Researcher: The target is the cell division protein ZapA from the Bacteroidota/Chlorobiota group: MSSALPVSVRVRILDRDYPLRVAPGDEDYTVHLAARVDERLRRLRQQLPSQPDMTHAVLVALELAEELYAARAETDRLRARLEIEAASLSEQIEAVLGGGDGSAGSEPEAPEE

The starting minibinder is: SSEKEAKAKALIEKLKELIEEAKAALEEEQAMYLFFEIANTLVGGKSEAIKEWLEYYKERIEAFEELIEIFEAQIAALQ

In silico complex, binder last:
Amino acid sequence: MSSALPVSVRVRILDRDYPLRVAPGDEDYTVHLAARVDERLRRLRQQLPSQPDMTHAVLVALELAEELYAARAETDRLRARLEIEAASLSEQIEAVLGGGDGSAGSEPEAPEE
Amino acid sequence: SSEKEAKAKALIEKLKELIEEAKAALEEEQAMYLFFEIANTLVGGKSEAIKEWLEYYKERIEAFEELIEIFEAQIAALQ
Repeated sequence: MSSALPVSVRVRILDRDYPLRVAPGDEDYTVHLAARVDERLRRLRQQLPSQPDMTHAVLVALELAEELYAARAETDRLRARLEIEAASLSEQIEAVLGGGDGSAGSEPEAPEE
Repeated sequence: SSEKEAKAKALIEKLKELIEEAKAALEEEQAMYLFFEIANTLVGGKSEAIKEWLEYYKERIEAFEELIEIFEAQIAALQ
């Protein structure tokens, strides 16, 4: 179900305006993303002035891909650690709640006859 | 007993720290989901590749939400 109509936001990248259609509420995020990309492109323009802007765009794409993969790897490691912690804590919690009386044979056994 | 209560309090504090770590990671995953939602809107919903990225990040979000729920249940069990 569509909750809202797209809105138009204009962003400026390398001296060009791009009218974009985005979900309502995403305008500020979209402007922020465009500004970050523009900053990277302008830096490369200054560092590699004899190269066309298509080359600068490819290099920015490679930089962002590397940053994406690094961030995903860090988050994957965190998730794996948290899954291990959850299992370990389940055992520790059982020890605190069930082992506090110090009685090894206190649990009732079902009759077999 | 006082020793059992001290241990439970220590576990609760550790669980709260783990929840905060999971929430921070969840915010990062939600930002990536939003990024691909914007991309999907730009292409008019016509890119299967972007839809695959949306599902990928949705699954990652759900994994962290499940961990938070587990940690919260563990706190509840200790209280």

Modeller: Every structure and binding effect here is computed rather than measured.

Researcher: Tell me whether E29D+Y57M affects how the binder binds the target.

Modeller: It doesn't appear to in the predictions, so the start remains the reference. In binder helix 1, the shorter D29 nearly loses target T75, while in helix 2, M57 gives up faint contacts with target L68 and R72. New contacts from binder F36, W53 and Y56 may compensate.

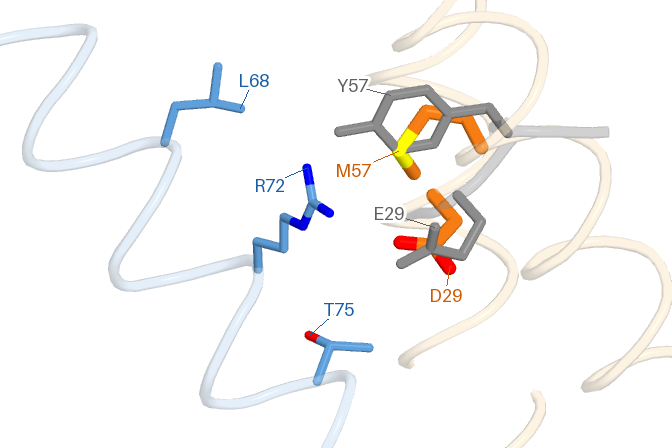
E29D+Y57M beside target L68, R72 and T75, with old side chains gray, new ones orange and target residues blue. Only one of the repeated predictions is pictured each time, with dashes for its possible hydrogen bonds; the text goes by what most predictions agree on, which may be fewer bonds.

Researcher: Any binding benefit from L11E?

Modeller: None. It's a predicted liability. The helix 1 leucine rests against target Q92 and I93, whereas glutamate only grazes L89 and Q92. A negative charge probably suits this largely hydrophobic patch poorly.

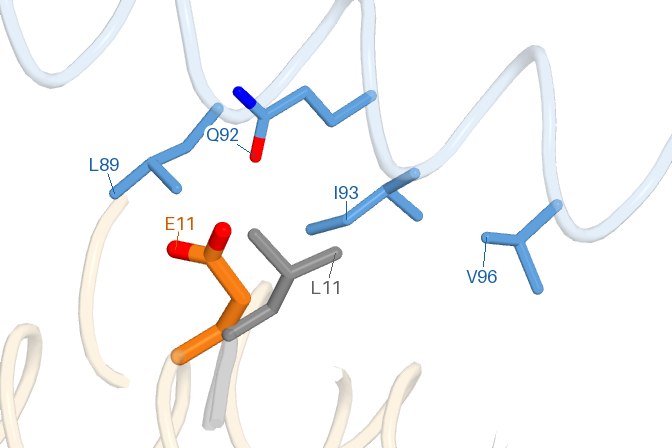
L11E with target L89, Q92, I93 and V96.

Researcher: Is the L15W mutant a stronger binder?

Modeller: No, it's predicted to be weaker. In helix 1, tryptophan keeps leucine's contact with target L89 and adds I93. Despite other gains, binder K14 loses its salt bridge to target E85, and binder F64 and L67 lose target L82 and E83, respectively. The bulky ring may disturb how the helices sit together.

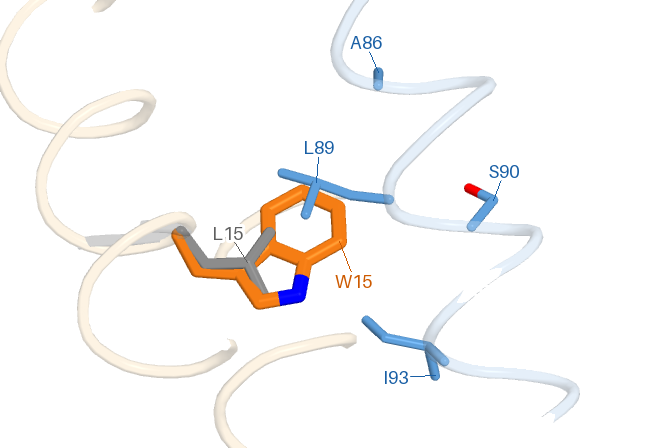
L15W with target A86, L89, S90 and I93.

Researcher: Tell me whether A31Y affects binding.

Modeller: Not appreciably, as modelled. This helix 1 position already hydrogen-bonds to target Y29 through its backbone. Tyrosine keeps that bond and leans against Y29 too, without evident benefit.

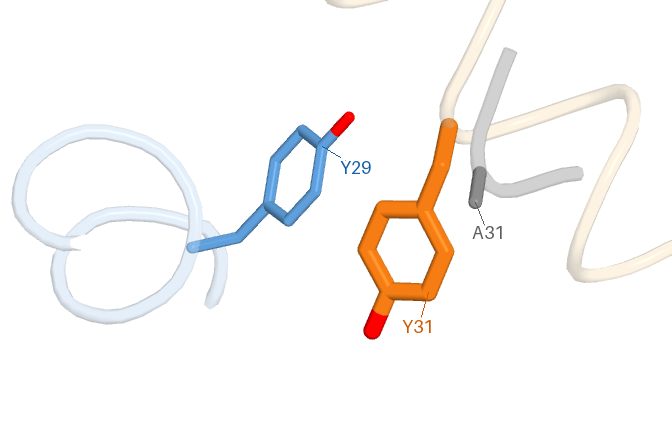
A31Y beside target Y29.

Researcher: Any binding benefit from L42I?

Modeller: Yes, a predicted benefit, and this mutant becomes the reference. Both side chains reach from helix 1 to L20 on a target strand, so the contacts don't explain the gain. Isoleucine's different branching may fit that surface better.

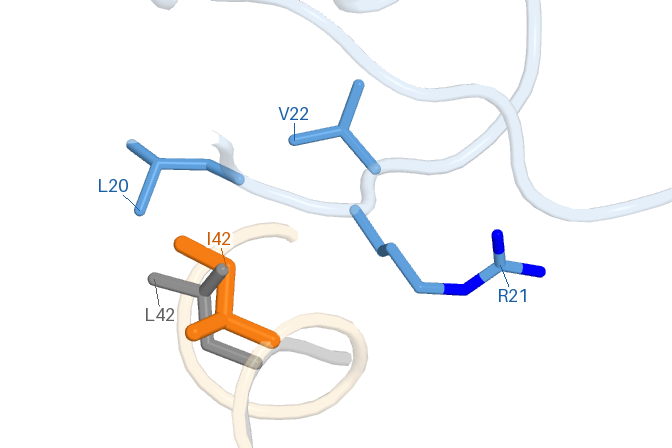
L42I with target L20, R21 and V22.

Researcher: Does adding L78F make a stronger binder?

Modeller: No, it's expected to bind about as well. Near the end of helix 2, phenylalanine retains target I93 and also reaches L97. Leucine seems to supply enough hydrophobic surface already, and it stays.

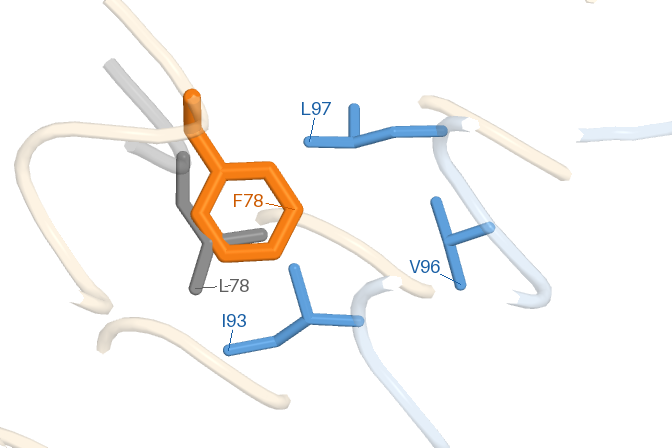
L78F with target I93, V96 and L97.

Researcher: Tell me whether R60Q changes binding.

Modeller: It seems to: predicted binding improves. The helix 2 arginine forms a salt bridge with target D76 but lies near the positive target R79. Glutamine trades that bridge for a hydrogen bond to R79, and relief from repulsion plausibly outweighs the loss. The reference now carries L42I+R60Q.

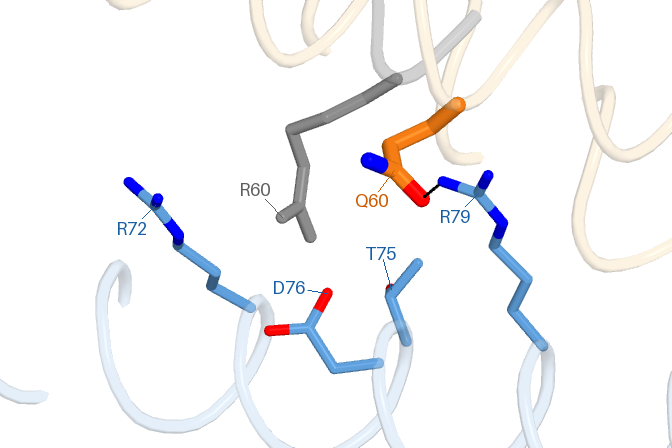
R60Q with target R72, T75, D76 and R79.

Researcher: Any benefit from F64V+Q74V?

Modeller: No predicted benefit, and no harm. In helix 2, F64 covers target T75, L78, R79 and L82, while V64 merely brushes L82. V74 gives up hydrogen bonds to target S90 and the A86 backbone, but keeps I93 and adds L89. The substitutions could be individually neutral or offset each other.

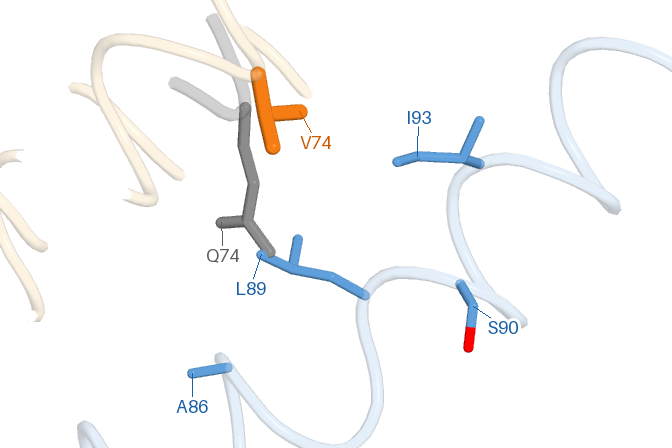
Q74V with target A86, L89, S90 and I93.

Researcher: Is the L11H mutant a stronger binder?

Modeller: No, its computed binding is about the same as the reference's. Histidine keeps target Q92 and exchanges I93 for L89. Unlike glutamate, it is mostly uncharged and stays nestled against the target, which may be why it is tolerated.

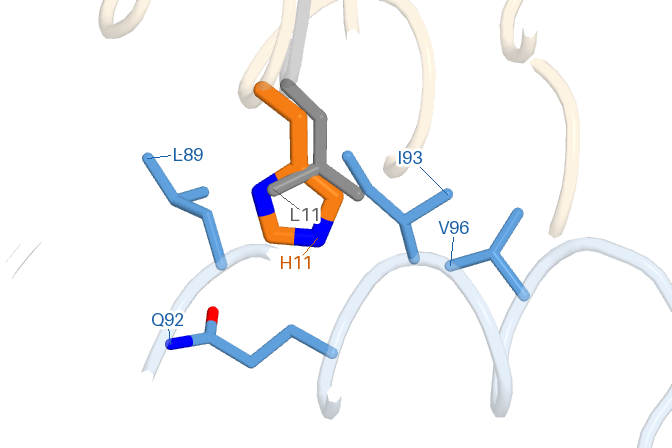
L11H with target L89, Q92, I93 and V96.

Researcher: Tell me whether Q74L+A77L affects binding.

Modeller: The predictions suggest not. L74 replaces glutamine's hydrogen bonds with packing across target L89, S90 and I93, while binder L11 loses target Q92 and I93, perhaps an even trade. Further along helix 2, position 77 hardly reaches target L97 with either side chain.

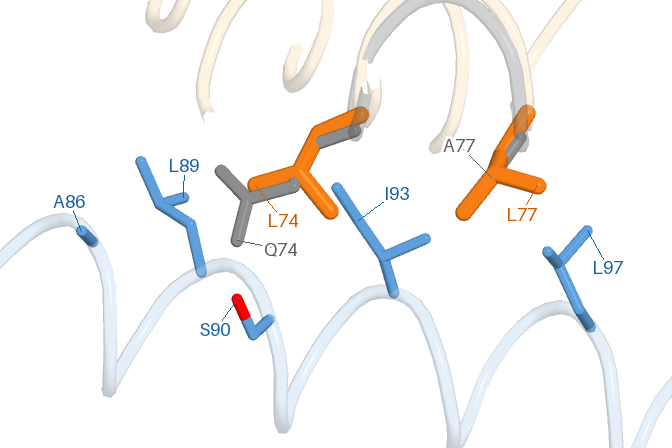
Q74L+A77L with target A86, L89, S90, I93 and L97.

Researcher: Any binding benefit from L18Y?

Modeller: Neither benefit nor harm is predicted. The helix 1 leucine touches target E85; tyrosine hydrogen-bonds to it and also meets L82 and L89. However, binder K14 loses its salt bridge to E85 and binder F64 loses target L82, possibly cancelling those gains.

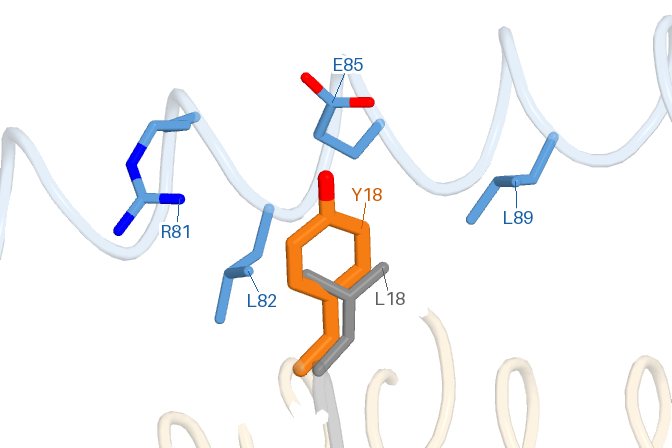
L18Y with target R81, L82, E85 and L89.

Researcher: Is the K4M mutant a stronger binder?

Modeller: No, it's modelled as binding about equally well. Early in helix 1, lysine hydrogen-bonds to the backbone of target V96. Methionine lies against that valine instead, and binder K7 loses contact with it.

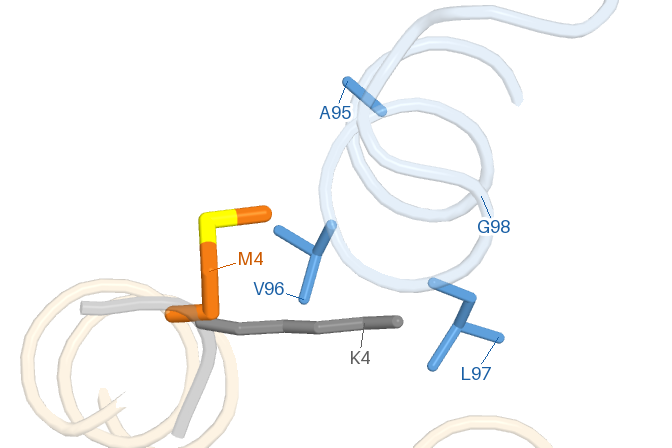
K4M with target A95, V96, L97 and G98.

Researcher: Tell me whether A22I+Y56P affects binding.

Modeller: It seems to: predicted binding weakens greatly. In helix 1, I22 makes fuller contact with target L82 than alanine does. In helix 2, Y56 lies against target R72 and hydrogen-bonds to D76, whereas proline scarcely reaches R72. Proline also tends to disrupt helices, making it the likelier cause, though neither substitution appears alone.

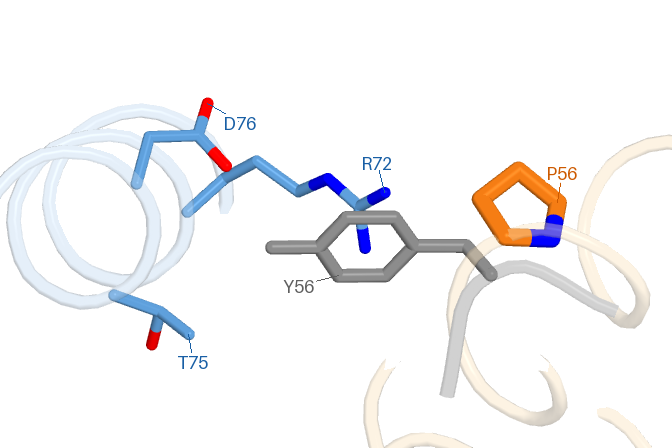
Y56P with target R72, T75 and D76.

Researcher: Any binding benefit from I38S+Y56D?

Modeller: None. It's a large predicted liability. In helix 1, I38 rests on target D26 and Y29; serine keeps Y29 and hydrogen-bonds to D26. D56 gains a salt bridge to target R72 but loses tyrosine's bond to D76. Binder L34 and T41 also lose target Y29 and P6, respectively. The new polar contacts apparently can't replace the larger side chains, but I can't divide the blame.

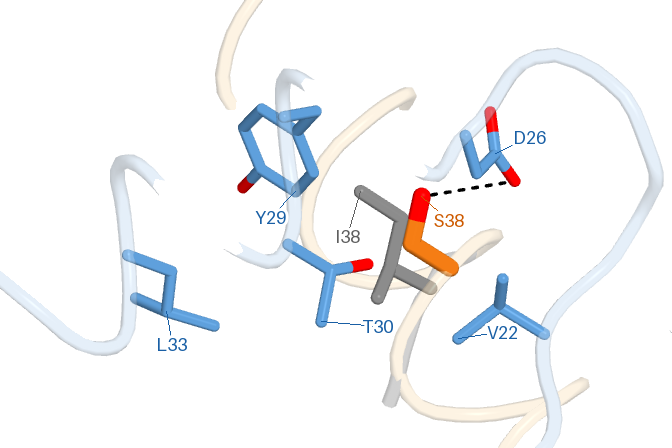
I38S with target V22, D26, Y29, T30 and L33.

Researcher: Is the K4A mutant a stronger binder?

Modeller: No, it's predicted to bind about as well. Alanine loses the hydrogen bond to the backbone of target V96 and only skims that residue. Together with K4M, this suggests the bond is dispensable.

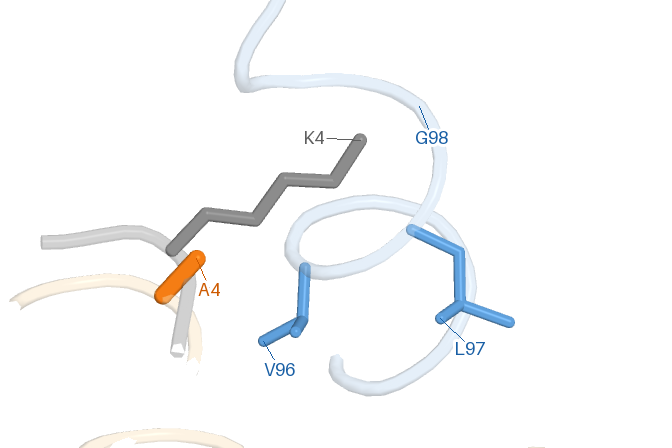
K4A with target V96, L97 and G98.

Researcher: Tell me whether E59D changes binding.

Modeller: It doesn't appear to, as computed. The helix 2 glutamate has only marginal contact with target R79, while aspartate forms a salt bridge with it. Such pairing may barely repay the cost of displacing water from the charges.

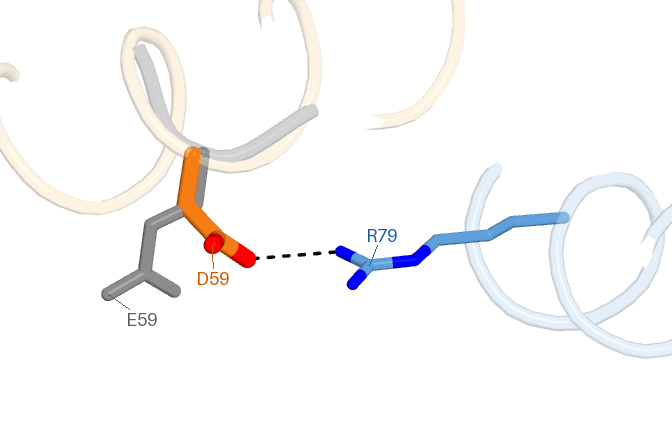
E59D beside target R79.

Researcher: Any benefit from T41F+Q60W?

Modeller: None; predicted binding weakens. In helix 1, F41 extends threonine's contacts with target P6 and V22 to R21 and A23. W60 exchanges the hydrogen bond to target R79 for packing across T75, D76 and R79. Binder E29 shifts from target T75 to R72, and binder F36 loses target L68. Either large ring could be unsettling the fit.

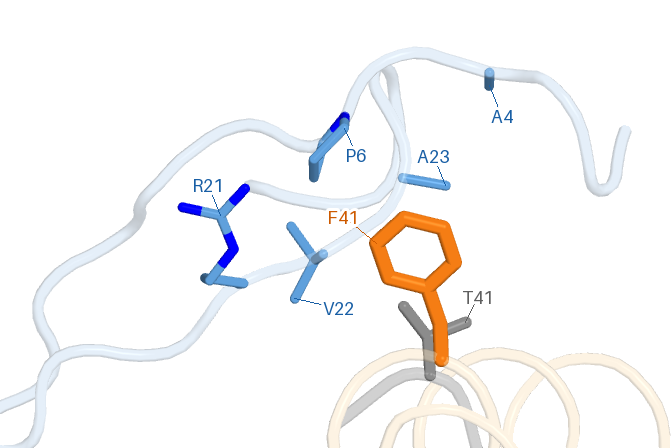
T41F with target A4, P6, R21, V22 and A23.

Researcher: Is the I38V+Q60A mutant a stronger binder?

Modeller: Yes, it's predicted to be stronger, and both substitutions are kept. V38 preserves isoleucine's contacts with target D26 and Y29. A60 drops the bond to target R79 and only grazes T75, while binder Y56 now settles against target T75 and D76 and hydrogen-bonds to the R72 backbone. Alanine may give the tyrosine room, but neither substitution can be credited alone.

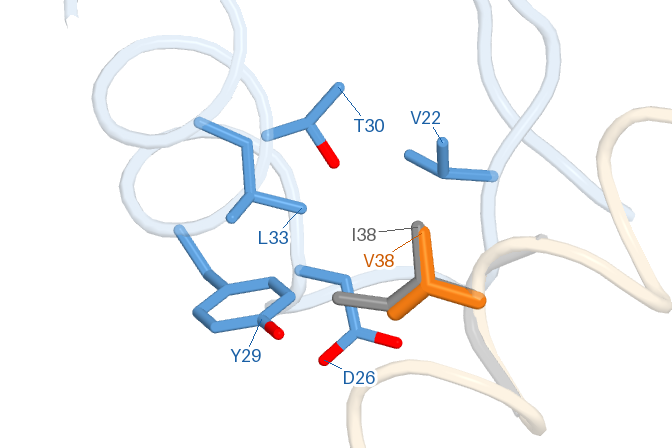
I38V with target V22, D26, Y29, T30 and L33.

Researcher: Which design comes out best overall?

Modeller: The one carrying I38V+L42I+R60A relative to the start. Its predicted binding is far better than the start's, and its interface is modelled with confidence. Its sequence is: SSEKEAKAKALIEKLKELIEEAKAALEEEQAMYLFFEVANTIVGGKSEAIKEWLEYYKEAIEAFEELIEIFEAQIAALQ

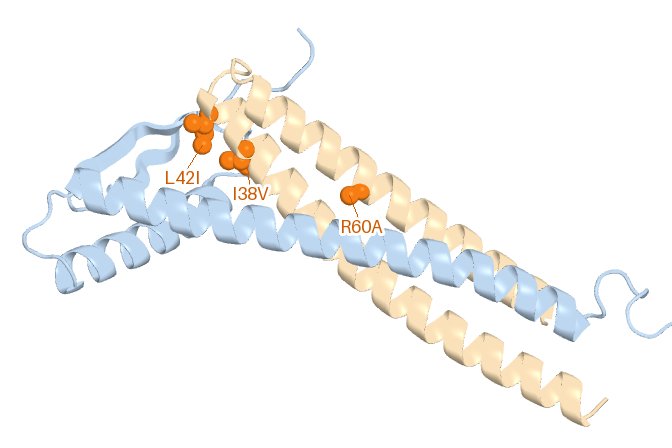
The final complex, with the target pale blue, the binder pale orange and the side chains that differ from the start as orange spheres.

Researcher: What does this target want from a binder?

Modeller: The predictions favor a hydrophobic face along the target helix from L78 to I93, supplied by binder L11, L15, L18, F64, L67, F71 and L78. Beside it, binder K14 and E21 pair with target E85 and R81. This face tolerates several substitutions, but not glutamate at binder position 11 or tryptophan at 15.

Against target L20, V22, D26 and Y29, they favor compact, branched side chains: valine at binder position 38, threonine at 41 and isoleucine at 42. Around target R72, T75, D76 and R79, they favor tyrosine at binder position 56 and a small or moderate uncharged residue at 60. The evidence for positions 38, 41 and 56, and for alanine at 60, comes only from paired substitutions.

They argue against placing arginine at 60 near target R79 and, more tentatively, against proline or aspartate at 56, serine at 38, and large rings at 41 and 60. Added bulk or an extra polar bond often leaves predicted binding unchanged, so fit and the surrounding charges seem the better guides.